The site on the DUF2171 domain-containing protein from Rhizomicrobium posed a problem of mixed chemistry. Its strands and loops placed many carboxylates alongside arginines, a histidine and a few hydrophobic side chains. A binder had to compensate the charged groups for the water it displaced while also covering the nonpolar patches between them.

The target sequence was: MAPVLRIEAGDDVFVDDSEQIVGHVRRANLREVFIFIEEHGDFVLPRSAVKSAVNSQVVLYCGKLPLRMRASIGHLHGEAYDWDTH

The starting binder, a nanobody of 119 residues, was: QVQLVESGGGLVQAGGSLRLSCGASGTTLSTSSVGWYRQASGKQRELVASINSKGGPFYADSVKGRFTISRDNAKNTVYLQMNSLKPEDTAVYYCKALTDINFNVSYYWGQGTQVTVSS

Predicted starting complex, target first:
């Protein structure tokens, strides 16, 4: 059984493929994380989309993000595996 | 009205140190997320270090162990202590503040300060 990650309002949000802060956490409950993405607004993700949560830094799995969210943070044009892999 | 002002840039020899300051007026940095970004000539702006609203720091791998970000709430100022500077650290350094009060998000950028590291 994996431990429940401590995710709190104000934590920085990263995606696992860059050192760029993409947003911050609004709040989280046992099932979901509510995040704000800079210039693109709020998104709700399942906790399973979180790769790590250490030192007020929440890192998301890029491959578990909705396509709309990935477009918001600029991953569409540079992610060959999103549209090349079958 | 909100204004961020960077200071402390300049010319320094490789191996030297500088301390950058980002002072704010018209907003408080104590509950803001504040980041230092840099842009070298011909390159994209990149995050160097940040301090989130909870005081948690982040450092890019290229500066870990050499740069330290800190916040002085009494002076409404965020600092970037840059040690062991390399020519590759040459860039314009910008501070950015993000505030999020009751879902009312605001972003502010400073005008930048030049850091030049000569060999």
């Amino acid at each position: 059984m994996a431990p429940v990650l401590r995710i709190e309002a104000g934590d920085d949000v990263f995606v696992d493929d860059s050192e760029q802060i993409v947003g911050h956490v609004r709040r989280a409950n046992l099932r979901e994380v509510f995040i704000f993405i800079e210039e693109h607004g709020d998104f709700v993700l399942p906790r399973s989309a979180v790769k790590s949560a250490v030192n007020s830094q929440v890192v998301l799995y890029c491959g578990k993000l909705p396509l709309r969210m990935r477009a918001s943070i600029g991953h569409l044009h540079g992610e060959a595996y999103d549209w090349d892999t079958h | 009205q909100v204004q961020l002002v960077e200071s402390g840039g300049g010319l320094v020899q490789a191996g030297g140190s500088l301390r950058l300051s980002c002072g704010a007026s018209g907003t408080t940095l104590s509950t803001s997320s504040v980041g230092w970004y840099r842009q070298a000539s011909g390159k994209q702006r990149e995050l160097v270090a940040s301090i989130n609203s909870k005081g948690g720091p982040f450092y890019a791998d290229s500066v870990k162990g050499r740069f330290t970000i800190s916040r002085d709430n009494a002076k409404n100022t965020v600092y970037l202590q840059m040690n062991s500077l390399k020519p590759e650290d040459t860039a314009v350094y910008y501070c950015k503040a993000l505030t999020d009060i009751n879902f009312n998000v605001s972003y502010y950028w400073g005008q930048g300060t030049q850091v030049t590291v000569s060999s």

Residues are numbered sequentially along each chain, not by an antibody scheme. All structures and changes in binding described here were predicted by computation, and none was measured. Each candidate was made from, and compared with, the best design up to that point, called the reference.

## Candidate 1: position 100

With p.Asp100Thr in CDR3, the modelled interaction became much weaker. The binder's aspartate had formed a salt bridge with target Arg26, and had both packed against and hydrogen-bonded to target His24. Threonine can hydrogen-bond but carries no charge to offer arginine. No reliable complex emerged, and the starting design remained the reference.

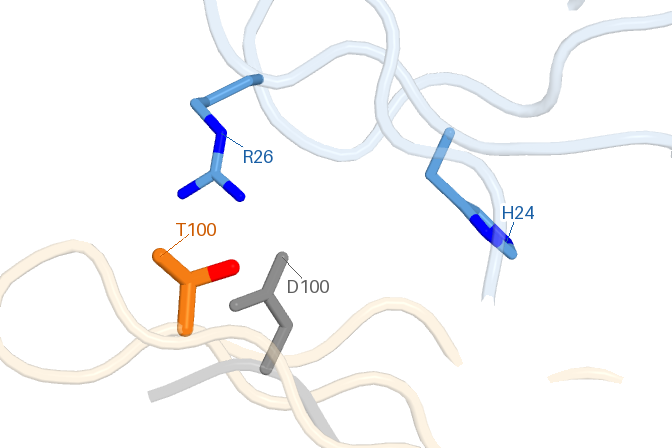
The p.Asp100Thr swap near target His24 and Arg26, with the old side chain gray, the new one orange and target residues blue. Only one of the repeated predictions is pictured each time, with dashes for its possible hydrogen bonds; some don't hold up in repeat predictions, and the text doesn't count them.

## Candidate 2: position 100

The swap p.Asp100Glu was also predicted to bind far worse, and its placement on the target was uncertain. Glutamate preserved the negative charge but extended it by one methylene group. Taken with the threonine result, this suggested that target His24 and Arg26 called for a carboxylate at the particular reach of aspartate.

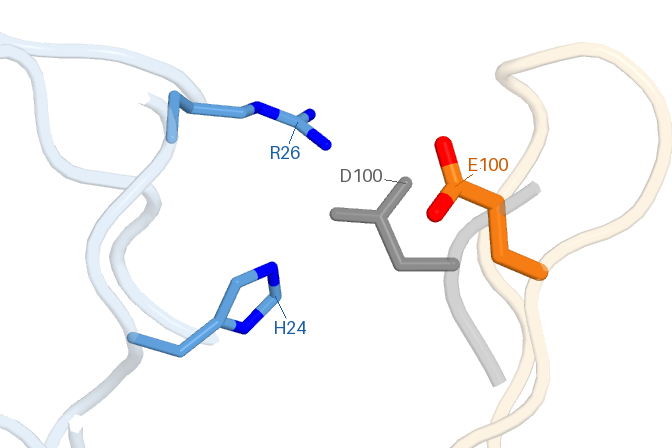
The p.Asp100Glu variant laid onto the earlier design's pose, with target His24 and Arg26.

## Candidate 3: positions 52 and 58

Combining p.Asn52Leu and p.Phe58Asn in CDR2 sharply decreased predicted affinity. Binder Asn52 had hydrogen-bonded to target Asp12 and the backbone of target Ser56, while binder Phe58 had rested against target Phe14, Glu19 and Gln57. The swaps put a hydrocarbon in a polar setting and a small amide in place of a ring. Either could have been responsible, and no dependable pose was available to distinguish them.

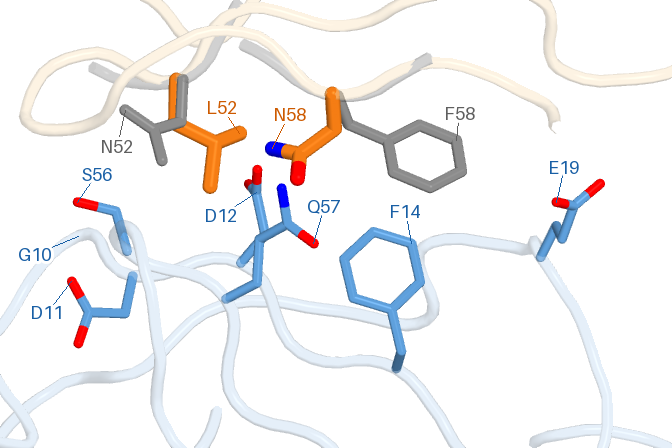
The p.Asn52Leu and p.Phe58Asn variant laid onto the earlier pose, with target residues including Asp12, Phe14, Glu19, Ser56 and Gln57.

## Candidate 4: position 50

The candidate carrying p.Ser50Tyr in CDR2 was expected to be a weaker binder. The serine had only grazed target Asp12 and Ile21, which might have indicated space to fill. Tyrosine may have been too large for that space, although the complex was too uncertain to show a clash.

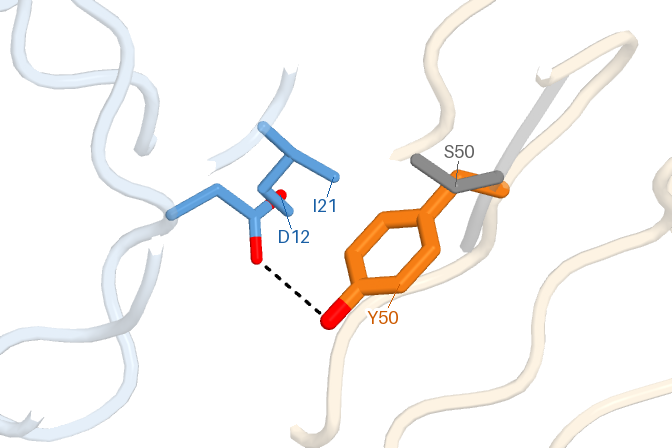
The p.Ser50Tyr swap beside target Asp12 and Ile21.

## Candidate 5: position 57

The modelled interface improved with p.Pro57Ile in CDR2. Both proline and isoleucine hydrogen-bonded to target Gln57 through the binder's backbone, so the contacts did not explain the gain. Removing the proline ring frees the backbone and restores an amide hydrogen, which may have let this segment settle more comfortably. The candidate became the reference, and Ile57 was carried forward.

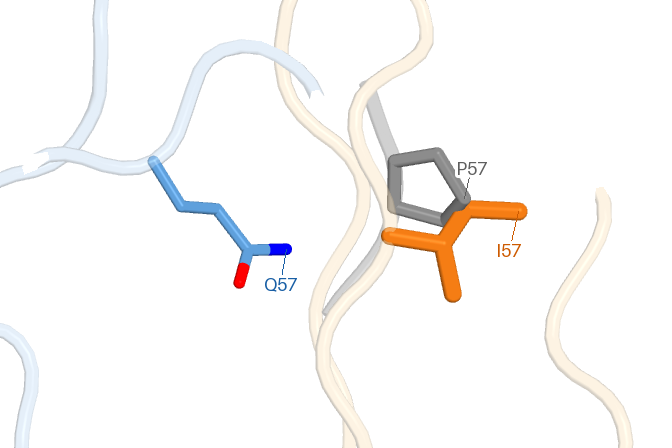
The p.Pro57Ile swap beside target Gln57.

## Candidate 6: positions 54 and 100

Together, p.Lys54His in CDR2 and p.Asp100Gln in CDR3 made the modelled interaction far weaker. Binder Lys54 had formed salt bridges with target Glu8 and Asp11, and binder Asp100 had paired with target Arg26. Histidine is mostly uncharged at neutral pH and glutamine is neutral, so both loops probably lost their charge pairing at once. The candidate could not be placed reliably, and the share of each swap was unknown.

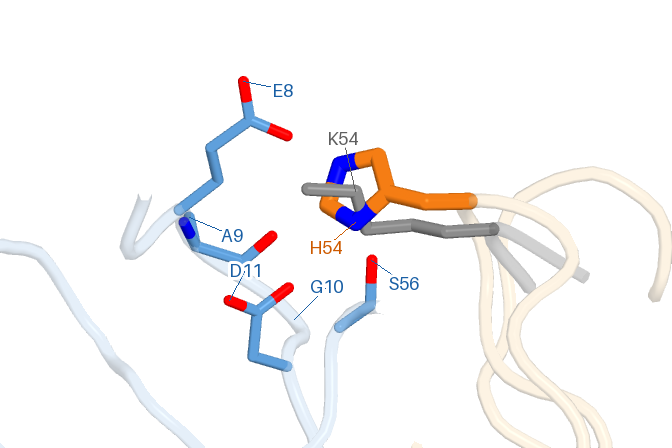
The p.Lys54His swap with target Glu8, Ala9, Gly10, Asp11 and Ser56.

## Candidate 7: positions 105 and 107

Predicted affinity decreased when p.Val105Ile and p.Tyr107Phe were introduced into CDR3. Isoleucine kept the valine's contact with target Phe36 and also reached target Arg26. Phenylalanine kept the tyrosine's contact with target Glu38 and added target Phe36. New hydrogen bonds linked binder Lys54 to the backbone of target Ala9, and the backbone of binder Phe103 to target Arg26.

However, binder Asp100 no longer packed against target His24. That loss, or the missing tyrosine hydroxyl, may have outweighed the additions, but neither swap could be blamed individually.

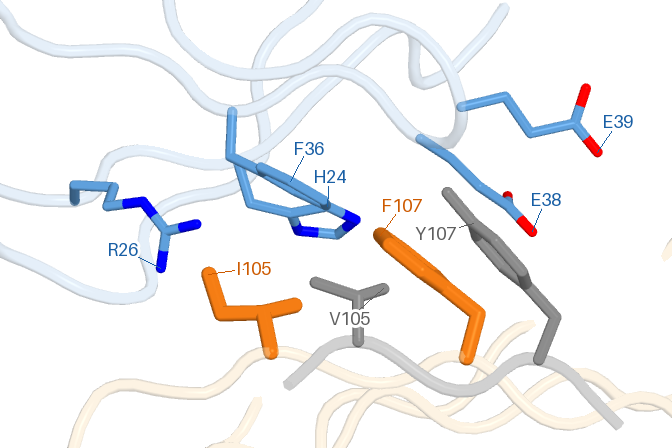
The p.Val105Ile and p.Tyr107Phe swaps with target His24, Arg26, Phe36, Glu38 and Glu39.

## Candidate 8: position 58

On its own, p.Phe58Leu caused the modelled interface to deteriorate severely, leaving no trustworthy pose. The binder's ring had lain against target Phe14 and Glu19. Leucine is hydrophobic too, but it is branched and lacks a flat face, so the site appeared to need more than nonpolar character.

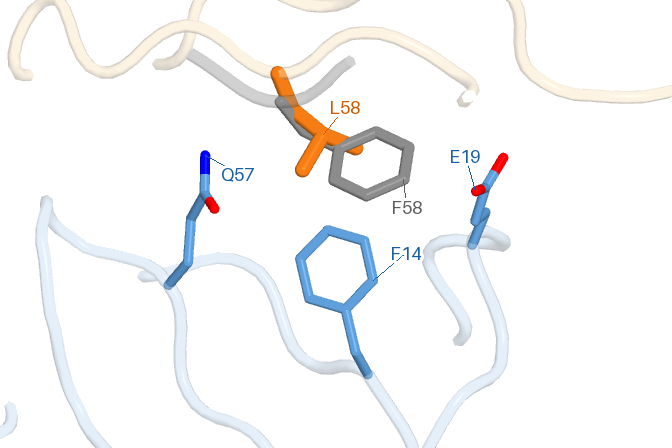
The p.Phe58Leu swap with target Phe14, Glu19 and Gln57.

## Candidate 9: position 50

With p.Ser50Pro, the nanobody was predicted to bind worse. Proline packed against target Ile21, which serine had only brushed. Binder Val105 also gained contact with target His24, and the backbone of binder Phe103 hydrogen-bonded to target Arg26. Against this, binder Asn52 lost its packing on target Asp12, suggesting that the new ring had disturbed its neighbours in CDR2.

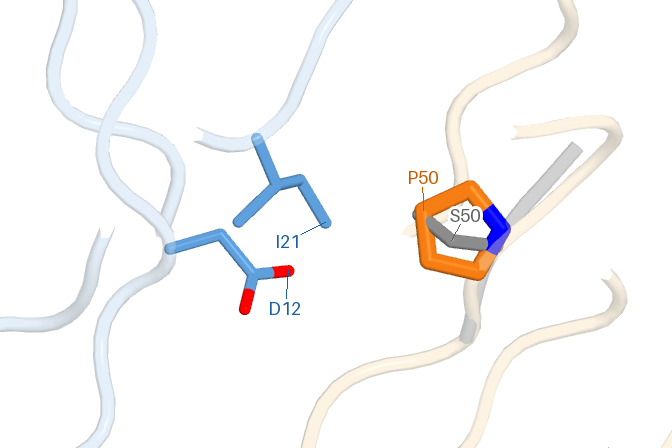
The p.Ser50Pro swap beside target Asp12 and Ile21.

## Candidate 10: positions 58 and 98

The pairing of p.Phe58Gln with p.Leu98Ser in CDR3 was expected to be a much weaker binder. Binder Phe58 had covered target Phe14 and Glu19, and binder Leu98 had leaned on target Glu38. Both swaps traded nonpolar surface for a polar group, and no convincing complex resulted. Because a change at position 58 alone had already produced a large predicted loss, little could be inferred about Leu98.

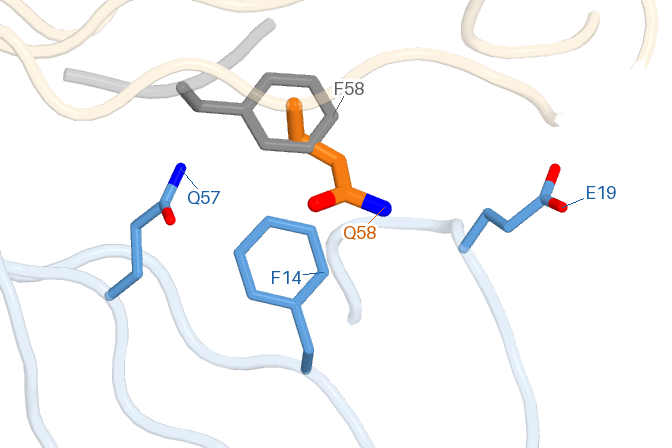
The p.Phe58Gln swap with target Phe14, Glu19 and Gln57.

## Candidate 11: position 50

The swap p.Ser50Met weakened the modelled interaction. Methionine turned the serine's marginal contact with target Ile21 into proper packing, so the contacts offered no explanation for the decline. Aromatic, cyclic and flexible replacements had now all fared worse than serine, which suggested that its small size or its polarity suited the space near target Asp12.

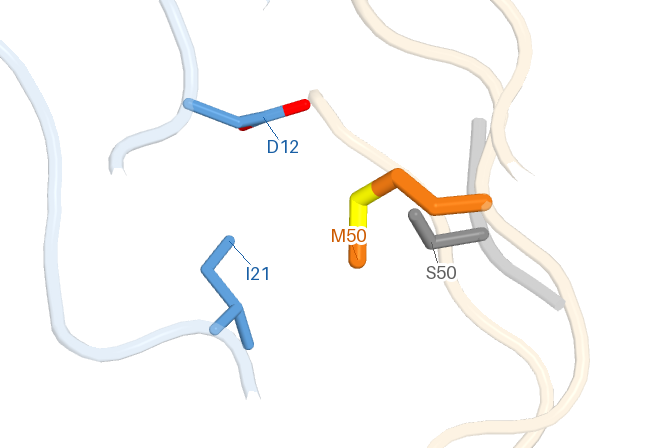
The p.Ser50Met swap beside target Asp12 and Ile21.

## Candidate 12: position 58

Predicted affinity fell with p.Phe58Ser. Where the binder's ring had packed against target Phe14 and Glu19, serine made only glancing contact with target Phe14 and Gln57. A backbone hydrogen bond appeared between binder framework Leu47 and target Gln20, but apparently did not compensate for the lost ring. The decline was milder than with leucine, so the penalty did not simply follow side-chain size.

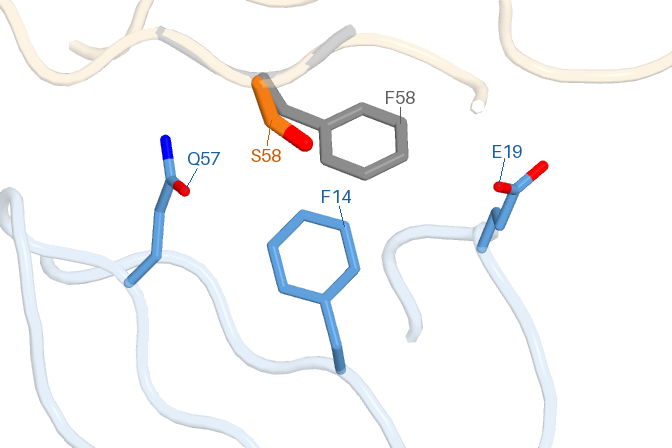
The p.Phe58Ser swap with target Phe14, Glu19 and Gln57.

## Candidate 13: position 103

The p.Phe103Tyr candidate, altered in CDR3, was predicted to bind better. The ring packed against target Arg26 both before and after, an arrangement that can favor cation–π attraction. A hydroxyl might suit this charged neighbourhood, but it formed no identified hydrogen bond, and the contacts left the gain unexplained. Tyr103 joined Ile57 in the new reference.

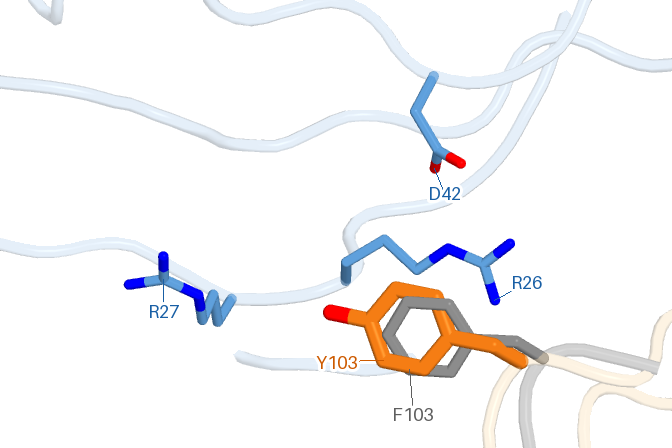
The p.Phe103Tyr swap with target Arg26, Arg27 and Asp42.

## Candidate 14: positions 58 and 107

With p.Phe58Pro and p.Tyr107Thr, the modelled interface deteriorated greatly. Proline still touched target Phe14 and Gln57 but no longer reached Glu19. Threonine made no lasting contact, whereas the tyrosine had packed against target Glu38 and hydrogen-bonded to the backbone of target Glu39.

The nanobody also shifted, losing the salt bridge from its Lys54 to target Asp11 and the backbone hydrogen bond from its Ile57 to target Gln57. Removing both rings thus seemed to unsettle contacts beyond the swapped positions.

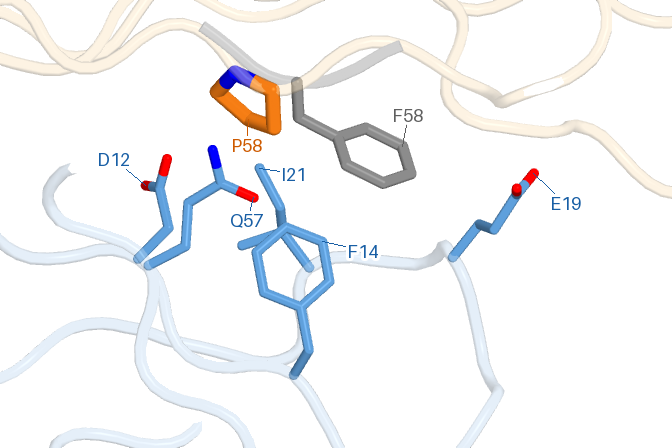
The p.Phe58Pro swap with target Asp12, Phe14, Glu19, Ile21 and Gln57.

## Candidate 15: position 54

The modelled interaction grew weaker with p.Lys54Gln. Glutamine preserved the lysine's packing against target Gly10 and Ser56 and hydrogen-bonded to the backbone of target Ala9, but the salt bridges to target Glu8 and Asp11 disappeared. This single swap suggested that the positive charge mattered, and that a neutral hydrogen bond was an inadequate substitute on so acidic a patch.

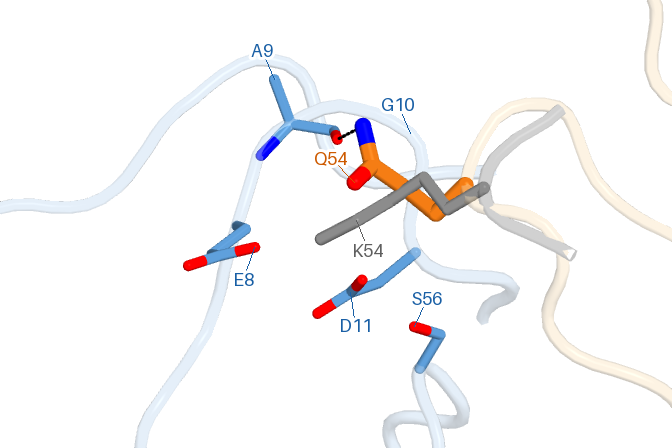
The p.Lys54Gln swap with target Glu8, Ala9, Gly10, Asp11 and Ser56.

## Candidate 16: positions 32 and 56

Introducing p.Ser32Tyr in CDR1 with p.Gly56Ala in CDR2 increased predicted affinity. Binder position 32 had no persistent target contact as either residue. The glycine had only skimmed target Asn55 and Ser56, whereas the alanine packed against Asn55. Nearby, the hydrogen bond from binder Asn52 moved from the backbone of target Ser56 to its side chain, and binder Lys54 gained one to the backbone of target Ala9.

A snugger fit of CDR2 was a plausible explanation, but the swaps were not tested separately, and an indirect effect of Tyr32 remained possible. Both were carried into the new reference.

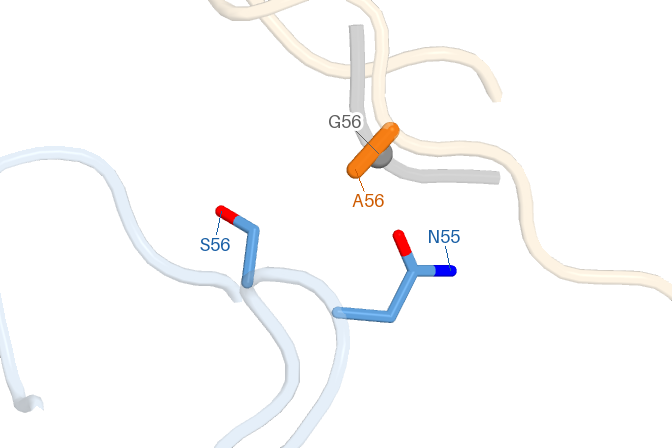
The p.Gly56Ala swap beside target Asn55 and Ser56.

## Candidate 17: position 58

The swap p.Phe58Val gave a candidate expected to be a weaker binder. Valine maintained packing against target Phe14 and Gln57 but lost Glu19, and binder Asn52 lost its hydrogen bond to target Ser56. Like the other replacements here, valine lacked the broad ring that seemed to span these target residues and steady CDR2.

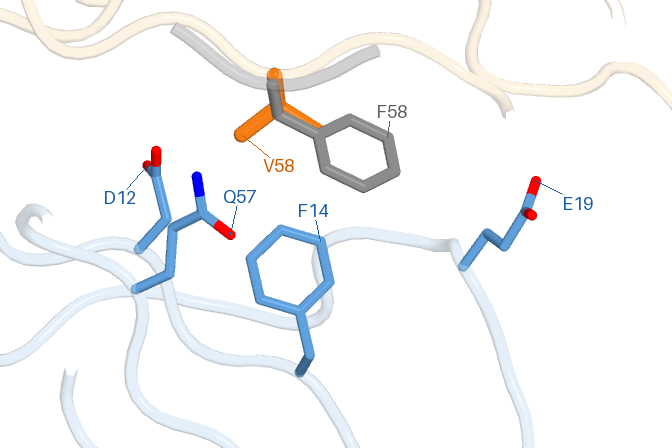
The p.Phe58Val swap with target Asp12, Phe14, Glu19 and Gln57.

## Candidate 18: position 105

Predicted affinity was essentially unchanged by p.Val105Thr. Threonine, similar in shape to valine, kept the contact with target Phe36 while adding packing against target His24 and a hydrogen bond to target Arg26. The cost of stripping water from its hydroxyl may have cancelled those gains. The reference kept Val105.

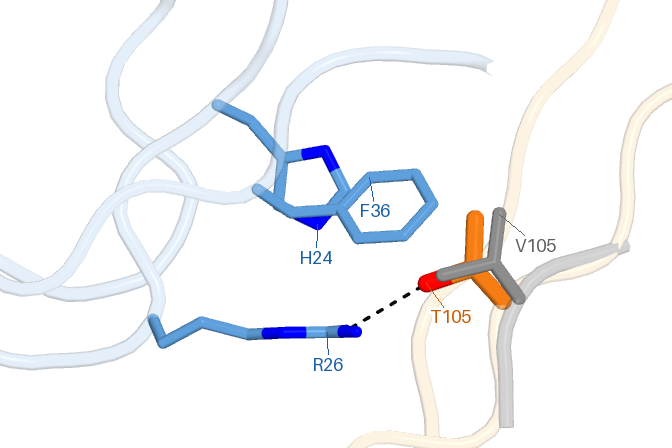
The p.Val105Thr swap with target His24, Arg26 and Phe36.

## Candidate 19: position 56

With p.Ala56Leu, the nanobody was predicted to bind far worse, and the swap was not kept. The binder's alanine had fitted against target Asn55, where there may have been room for a methyl group but little more. Crowding remained an inference, since the leucine variant had no reliable pose.

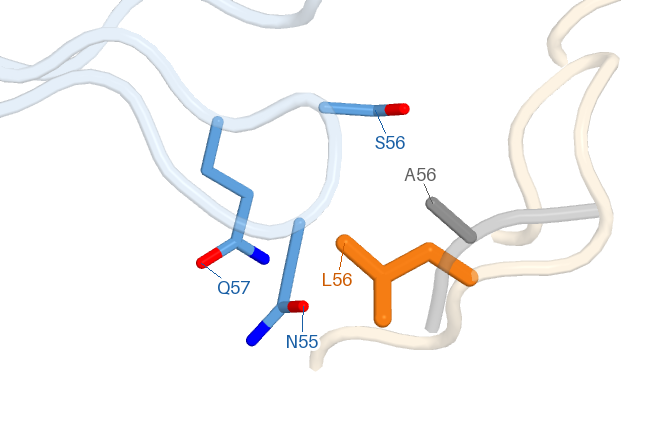
The p.Ala56Leu swap with target Asn55, Ser56 and Gln57.

## The resulting design and its site

The best design overall was candidate 16, which carried p.Ser32Tyr, p.Gly56Ala, p.Pro57Ile and p.Phe103Tyr. It was predicted to bind far better than the starting nanobody, although its interface was modelled with only moderate confidence.

Its sequence was: QVQLVESGGGLVQAGGSLRLSCGASGTTLSTYSVGWYRQASGKQRELVASINSKGAIFYADSVKGRFTISRDNAKNTVYLQMNSLKPEDTAVYYCKALTDINYNVSYYWGQGTQVTVSS

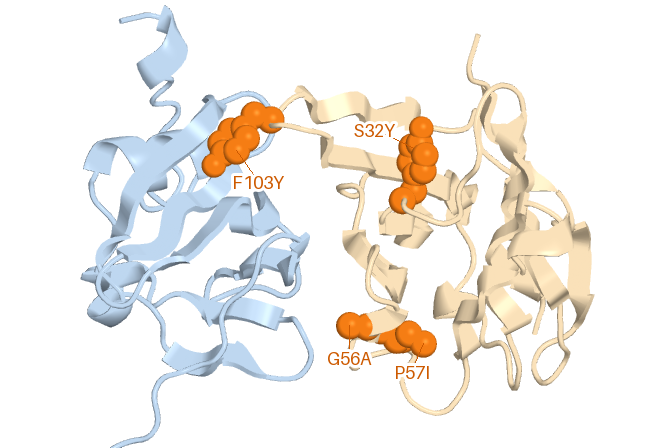
The whole final complex, with the target pale blue, the binder pale orange and side chains that differ from the start shown as orange spheres.

The predictions favored a binder that matched the target's charges closely. The clearest preferences were for aspartate at position 100, against target His24 and Arg26, lysine at 54, against target Glu8 and Asp11, and phenylalanine at 58, across target Phe14, Glu19 and Gln57. Binder Asn52 met target Asp12 and Ser56 but was never varied alone. Binder Lys96, paired with target Glu38, and Leu47, against target Ile21, went untested, as did Asp61, which hydrogen-bonded to target Glu19 through its backbone despite their like charges.

Around these positions, the predictions favored isoleucine over proline at binder position 57, tyrosine at 103 against target Arg26, and serine at 50. Valine and threonine served about equally at 105, against target Phe36, and alanine at 56 was favored in combination with Tyr32. They argued against neutralizing Lys54, neutralizing or lengthening Asp100, removing the ring at 58, and placing bulky residues at 50 or 56. On this surface, added contacts often brought no predicted benefit, and preserving the existing charge pairs and aromatic packing appeared to matter more.